Biochemist: The target is the Cdc25 phosphatase Ibp1 from Zoopagomycota, or possibly one domain of it, and the binder is a 76-residue minibinder.

Target: MASFISAQELAQLVRDPTKTAGTDYLVVDVRDSDFAVGHIPGALNVPAHDMYAKAGSIIDTYSHVPLVVFHCMLSQQRGPKAARIYKETVDGRLKVSAPNDPLFAQSVRVLDRGFGGWVDSFLKTEPNLISNFDQEMWDTL

Starting binder: SREAAARRLRRLLRKLRPLLERMQADARRGEFSKRDHAAFSLIHSRAIDFWYDDLKGGYEELFEELMRLKRAADAA

This is the structural model for those sequences.
């Protein structure tokens, strides 16, 4: 059961010029084609339906990253499910890992209120925290 | 209220149907609009999340319609 992280807490990492996505934290956005309408800077897009197939490769690439954050639009179903799949895969890997494997220290979280909450929090005051934002399409909601 | 949320979800469904029709027409002509597919996905994902947030435990006909539209969109 992955814990939640608030938009305010995650934004402290994303706005920090000394922190790098994919090294210091990783955001995994599990939306599908609507990822193109806007996303958190540096987010990796892995549609939720691919998570069983992709979890292993994410671990292979990012096992040294101390924080992995999953989300979808509102983080009600797809985000928490993706995080659960990932964490179950991590737990399986750790059963046969050396004791000093950095994966032991990795935290897995879910972004509270998802991308929708991120937009609500930052579109007006810190628009640089939203990459490729398509305002015209967003306004169709 | 749940009724207000249901009206809001039905409004999103009304936006999805003509968009799907356009996507299906494009597919019959061998065409594909990345923008229309992204718009469909955006509206659909918001509607699914509204159902889970406000309507879960009822209004299953709306959820089933959302799933039917998604299957059709994926086939286009």
């Amino acid at each position: 059961m992955a814990s939640f992280i608030s938009a305010q807490e995650l934004a402290q990492l994303v706005r920090d010029p000394t922190k790098t996505a994919g090294t210091d934290y990783l955001v995994v956005d599990v939306r599908d084609s609507d990822f193109a309408v806007g996303h958190i800077p540096g987010a990796l897009n892995v549609p939720a339906h691919d998570m069983y197939a992709k979890a292993g490769s994410i671990i292979d690439t990012y096992s040294h990253v101390p924080l992995v954050v999953f989300h979808c639009m509102l983080s009600q179903q797809r985000g928490p499910k993706a995080a659960r799949i990932y964490k179950e895969t991590v737990d399986g890997r750790l059963k046969v890992s050396a004791p000093n494997d950095p994966l032991f220290a990795q935290s897995v979280r879910v972004l509270d209120r998802g991308f929708g909450g991120w937009v609500d929090s930052f579109l007006k005051t810190e628009p640089n925290l939203i990459s490729n934002f398509d305002q015209e399409m967003w306004d169709t909601l | 209220s749940r009724e207000a949320a249901a009206r809001r979800l039905r409004r999103l469904l009304r936006k999805l149907r003509p968009l799907l029709e356009r996507m299906q027409a494009d597919a019959r002509r061998g065409e594909f609009s990345k923008r229309d597919h992204a718009a469909f996905s955006l509206i659909h994902s918001r509607a699914i999340d509204f159902w889970y947030d406000d309507l879960k435990g009822g209004y299953e006909e709306l959820f089933e319609e959302l799933m039917r539209l998604k299957r059709a969109a994926d086939a286009a």

Where do they meet?

Structural biologist: The site spans three stretches of the target: D32 to V37, C72 to R78, and D134 to L141. The middle one carries the phosphate-binding motif typical of these enzymes. All structures and outcomes here are computed, so experiments might tell a different story. Each step mutates the baseline, meaning the best design so far.

Biochemist: Binder L42, on helix 2, rests against target V37, M137, W138 and L141. Is L42->I a gain or a loss for binding?

Structural biologist: Seemingly a large loss, with no reliable bound arrangement predicted. Isoleucine is just as hydrophobic, but its branch near the backbone probably fits this patch poorly.

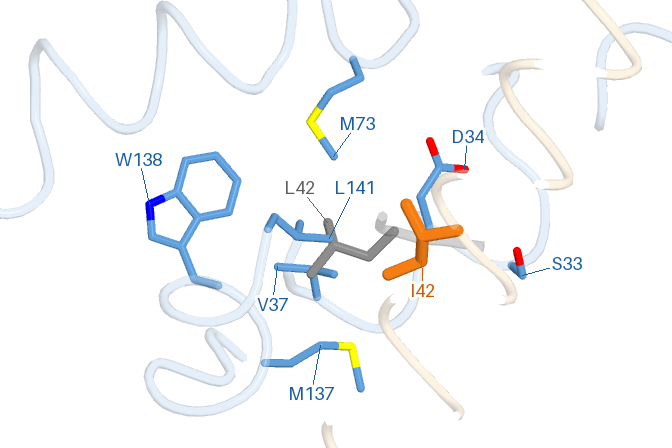
Binder L42->I, with the old side chain gray, the new one orange, and target residues including V37, M137, W138 and L141 blue. Dashes in these pictures mark polar contacts in a single prediction; only those that persist from model to model count as bonds in the text.

Biochemist: Does L42->F, at that same patch, weaken or strengthen binding?

Structural biologist: It sharply weakens predicted binding, leaving the binder's placement uncertain. The rigid ring may be too bulky for the space leucine fills.

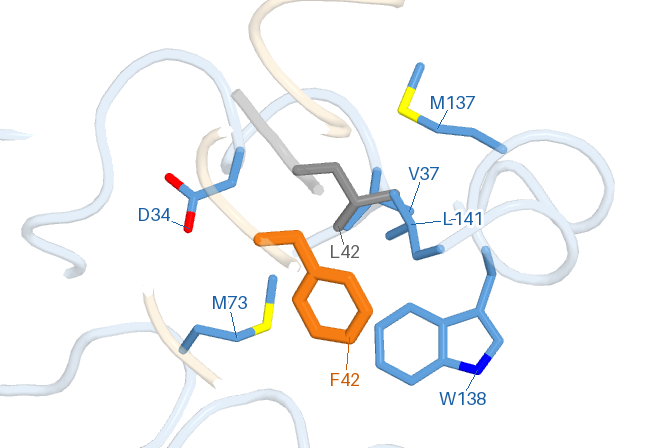
L42->F beside target V37, M137, W138 and L141.

Biochemist: How does L42->Q stack up against the baseline?

Structural biologist: Far behind in the predictions, with no convincing complex. Burying a polar amide among greasy side chains is probably costly, and L42 stays.

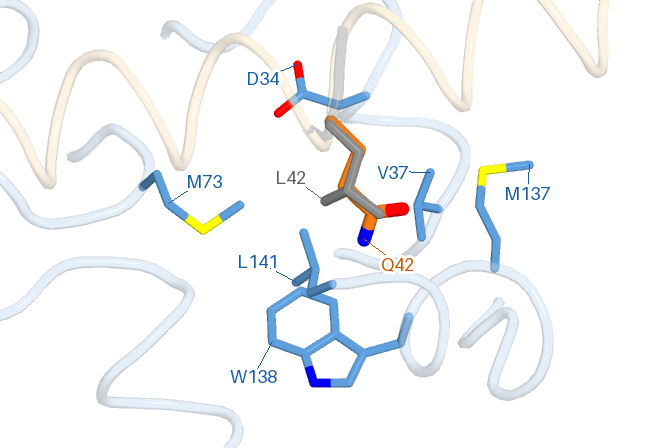
L42->Q, overlaid on the baseline pose, near target V37, M137, W138 and L141.

Biochemist: Binder S41 hydrogen-bonds to target D32 and S33 and lies against D34. Does S41->R damage binding?

Structural biologist: It does; predicted binding suffers badly, and no dependable pose emerges. Arginine looks attractive beside two aspartates, but there may be room only for something small.

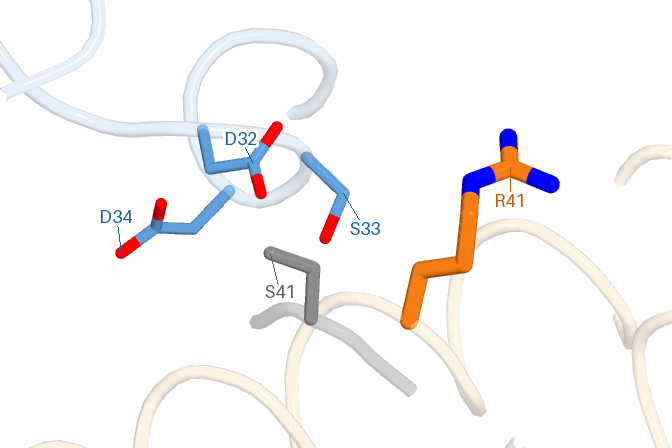
S41->R beside target D32, S33 and D34.

Biochemist: Binder A38 touches target S33 and M137. Would you call A38->I a gain or a loss?

Structural biologist: A predicted gain, so it joins the baseline. Isoleucine touches the same residues and probably fills the gap between them better, although the backbone of binder H37 loses its hydrogen bond to target S33.

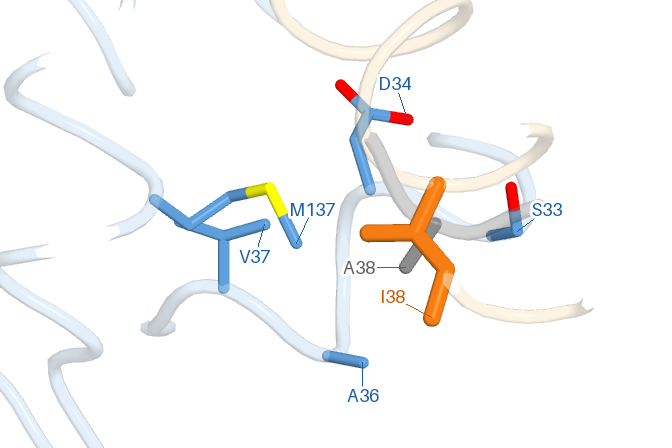
A38->I with target S33, V37 and M137.

Biochemist: Farther along helix 2, D53 only grazes target Q76. Does D53->R weaken or strengthen binding?

Structural biologist: It greatly strengthens modelled binding and is carried forward. R53 settles against Q76, and binder D49 now does too. Longer reach may help, as may removing a negative charge near D49.

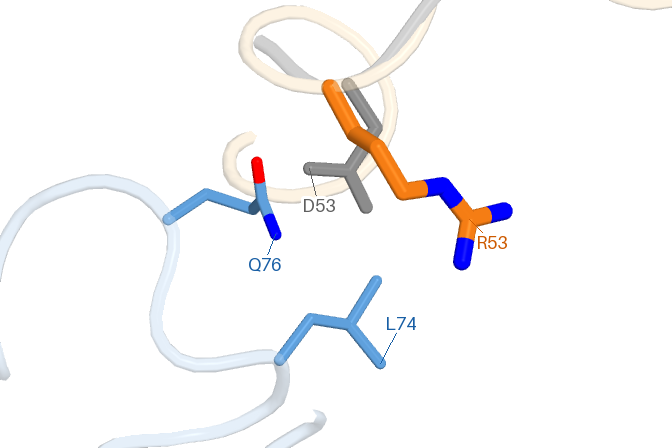
D53->R near target L74 and Q76, with the old binder overlaid on the new pose.

Biochemist: Binder D49 hydrogen-bonds to the backbone of target L74 and contacts L74 and Q76. How does D49->V compare with the new baseline?

Structural biologist: It is predicted to fall far behind, without a trustworthy pose. Valine's side chain cannot accept a hydrogen bond, which probably costs the binder its hold on this loop.

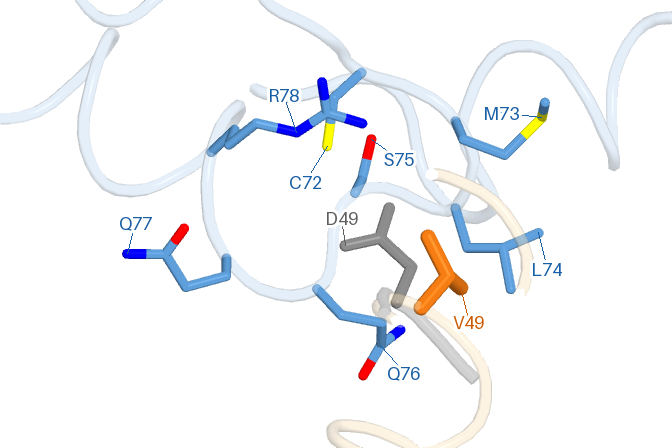
D49->V, overlaid on the baseline pose, beside target C72 to R78.

Biochemist: Assess whether D49->P, facing the same loop, damages binding.

Structural biologist: It does; computed binding suffers severely, and the placement is unreliable. Proline removes the carboxylate and may also distort helix 2.

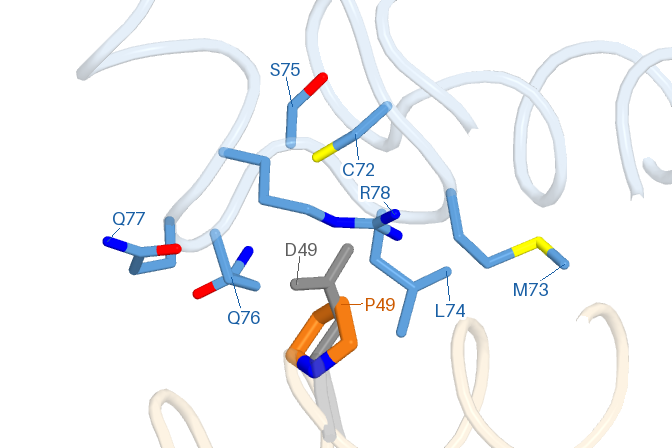
D49->P, overlaid on the baseline pose, beside target C72 to R78.

Biochemist: Binder R53 leans on target Q76. In your view, is R53->Q a gain or a loss?

Structural biologist: Seemingly neither; the prediction is a wash. Glutamine still meets Q76, while binder S41 loses its hydrogen bond to target S33. This suggests that a positive charge is unnecessary here, and that reach or the absence of aspartate matters more. The baseline keeps R53.

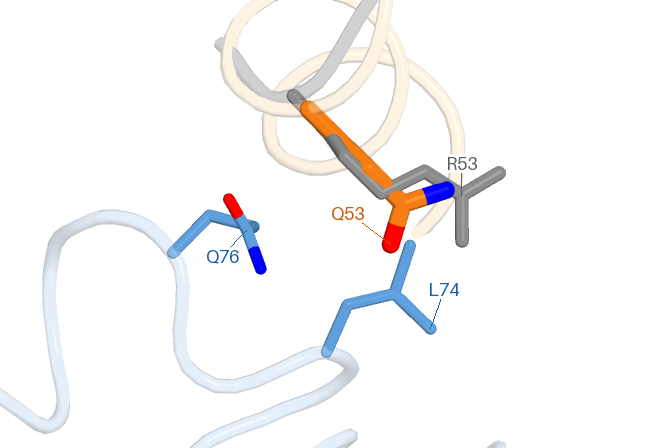
R53->Q near target L74 and Q76.

Biochemist: Binder R35 forms salt bridges with target D134 and E136 and lies against M137. Does R35->M weaken or strengthen binding?

Structural biologist: It weakens predicted binding greatly, and no credible complex forms. Methionine offers a long nonpolar chain but cannot pair with the two acids, so the charge probably matters.

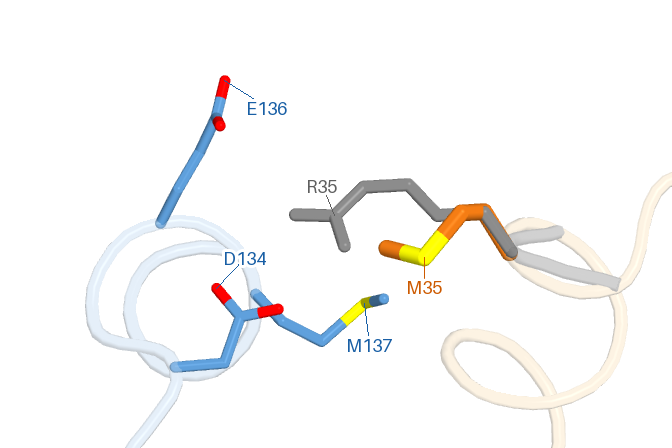
R35->M, overlaid on the baseline pose, near target D134, E136 and M137.

Biochemist: In the baseline, binder R46 contacts target M73, L74 and L141. How does R46->Q stack up?

Structural biologist: Far behind, by prediction, with no settled placement. Arginine's long aliphatic stem probably covers this hydrophobic surface in a way the shorter glutamine cannot.

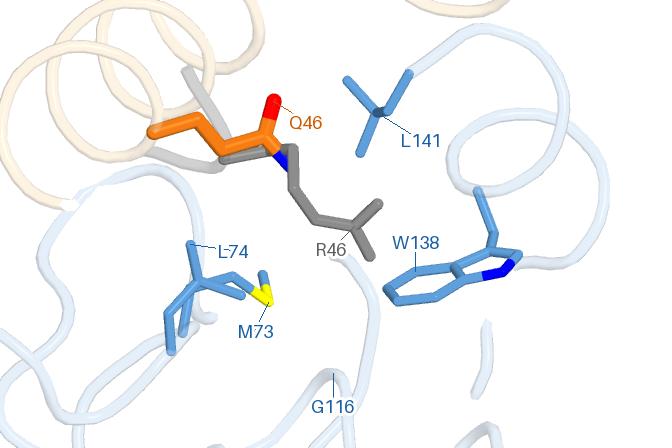
R46->Q with target M73, L74, W138 and L141.

Biochemist: Does R46->F, among those same neighbours, damage binding?

Structural biologist: It doesn't; predicted binding improves, and F46 enters the baseline. The ring meets M73, L74 and L141, and likely suits them better than a charged group. Binder L12 gains contact with target L141, and binder D49 hydrogen-bonds to the backbone of target Q77. Meanwhile, binder K15 loses its hydrogen bond to the L141 backbone, and binder S45 its contact with M73.

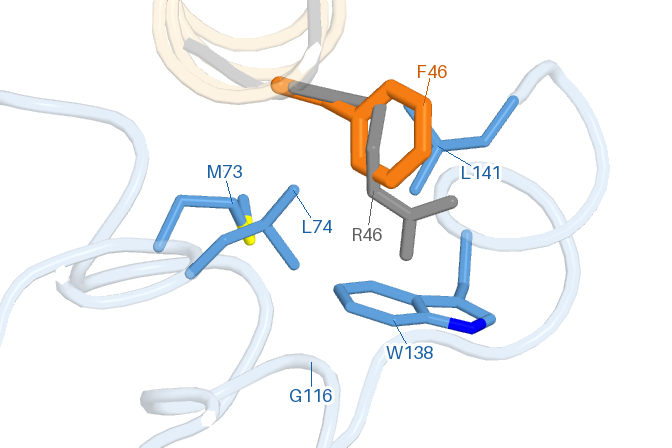
R46->F with target M73, L74, W138 and L141.

Biochemist: Binder A39 sits against target M137. Is A39->M a gain or a loss?

Structural biologist: Neither, as modelled, so A39 stays. Methionine still touches M137 and finds no new partner, suggesting that its extra length adds little. Binder D49 loses its bond to the backbone of target Q77.

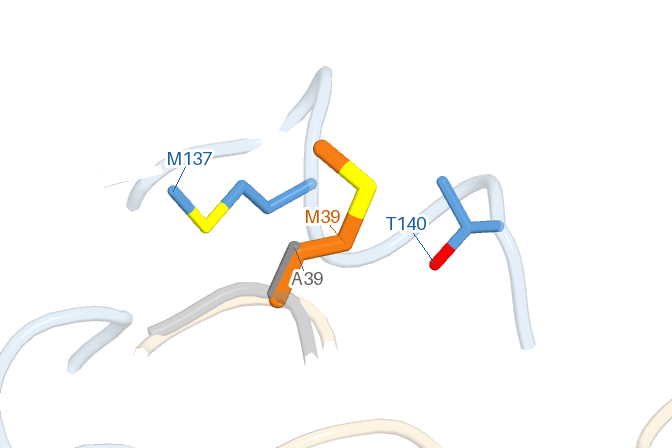
A39->M beside target M137 and T140.

Biochemist: The baseline's D49 now hydrogen-bonds to the backbones of target L74, S75 and Q77. Does D49->W weaken or strengthen binding?

Structural biologist: It is expected to weaken it drastically, with no clear bound position. A bulky indole probably cannot nestle into the loop or replace the carboxylate's bonds.

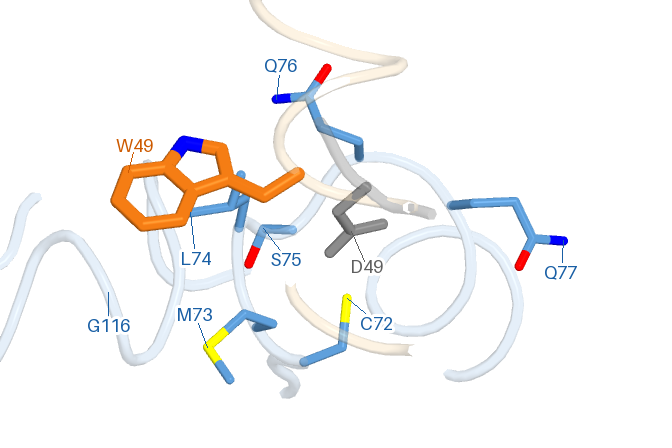
D49->W, overlaid on the baseline pose, beside target C72 to Q77.

Biochemist: Binder F50 only brushes target L74. Where does F50->L stand against the baseline?

Structural biologist: Roughly level in predicted binding, and F50 is retained. Leucine also just skims L74, so this position appears peripheral. The bond from binder D49 to target Q77 disappears again, without evident cost.

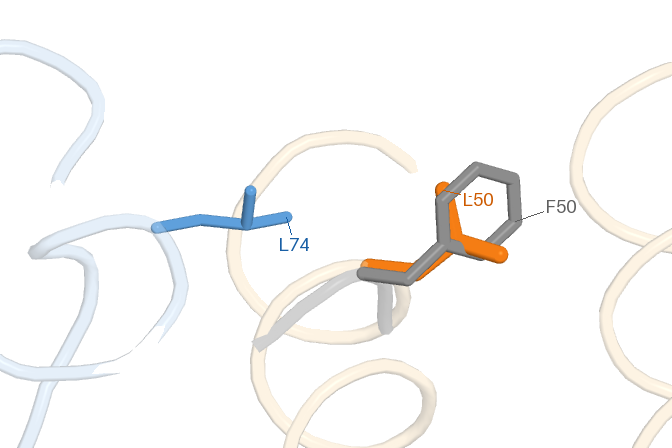
F50->L near target L74.

Biochemist: Returning to binder D49 and its bonds to the target loop's backbone, assess whether D49->Y damages binding.

Structural biologist: It does; modelled binding suffers heavily, and the pose is doubtful. Tyrosine can hydrogen-bond, but a neutral hydroxyl on a large ring is probably a poor substitute for a compact anion.

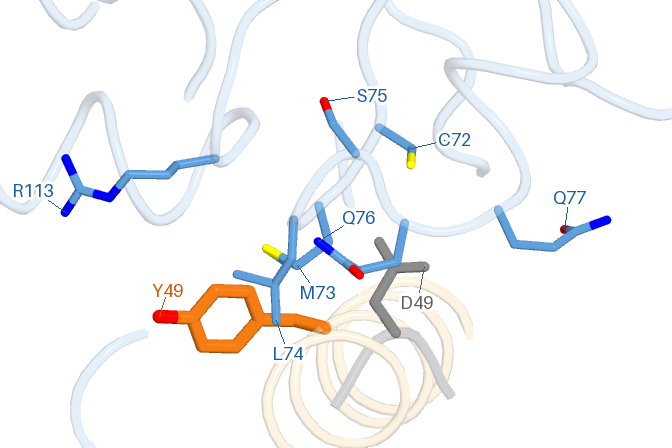
D49->Y, overlaid on the baseline pose, beside target C72 to Q77.

Biochemist: Binder L42 now touches target D34 as well as V37, M137, W138 and L141. Is L42->T a gain or a loss?

Structural biologist: A predicted loss. Threonine keeps V37, M137 and L141 but gives up D34 and W138, probably because it is too short. Nearby, binder S41 trades its contact and side-chain hydrogen bond with target D34 for a bond to D32. Binder I38 and I43 pick up target A36 and L141, respectively, which apparently does not compensate.

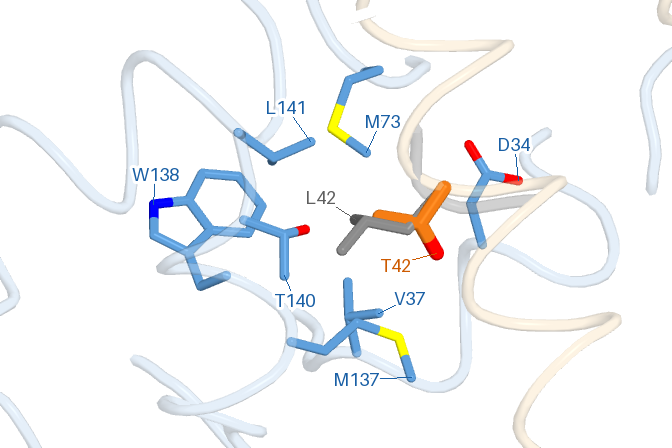
L42->T with target D34, V37, M137, W138 and L141.

Biochemist: Which design comes out best overall?

Structural biologist: The one carrying A38->I + R46->F + D53->R. Its predicted binding is far better than the starting binder's, and its interface is modelled with confidence.

Final binder: SREAAARRLRRLLRKLRPLLERMQADARRGEFSKRDHIAFSLIHSFAIDFWYRDLKGGYEELFEELMRLKRAADAA

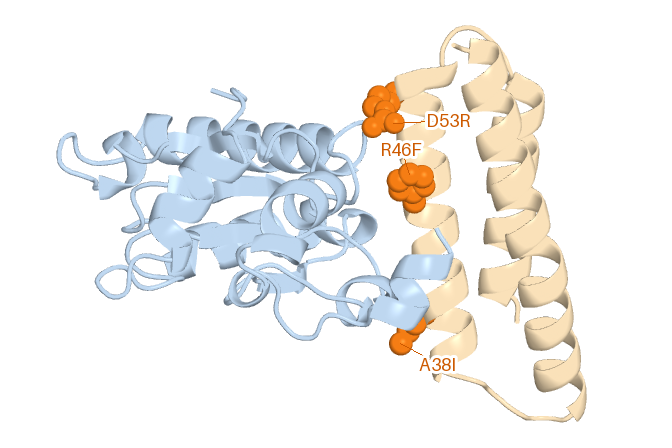
The whole final complex, with the target pale blue, the binder pale orange, and the side chains from A38->I + R46->F + D53->R as orange spheres.

Biochemist: So what does this target want from a binder?

Structural biologist: The predictions favor a helix with a hydrophobic middle and a charged anchor on either side. In the middle, binder L42 fits against target V37, M137, W138 and L141, flanked by binder I38 on target S33 and M137, and binder F46 on target M73, L74 and L141. On one side, binder R35 pairs with target D134 and E136. On the other, binder D49 hydrogen-bonds to the backbones of target L74, S75 and Q77, perhaps much as a phosphate would.

Binder position 41 appears to suit a small polar residue beside target D34, while position 53 does well with arginine or glutamine reaching target Q76. Methionine at 39 and leucine at 50 are tolerated but bring no predicted benefit.

On the binder, the predictions argue against changing leucine's shape or polarity at 42, removing the charge at 35, and putting arginine at 41, glutamine at 46 or aspartate at 53. They also disfavor replacing the compact carboxylate at 49 with a nonpolar or aromatic side chain.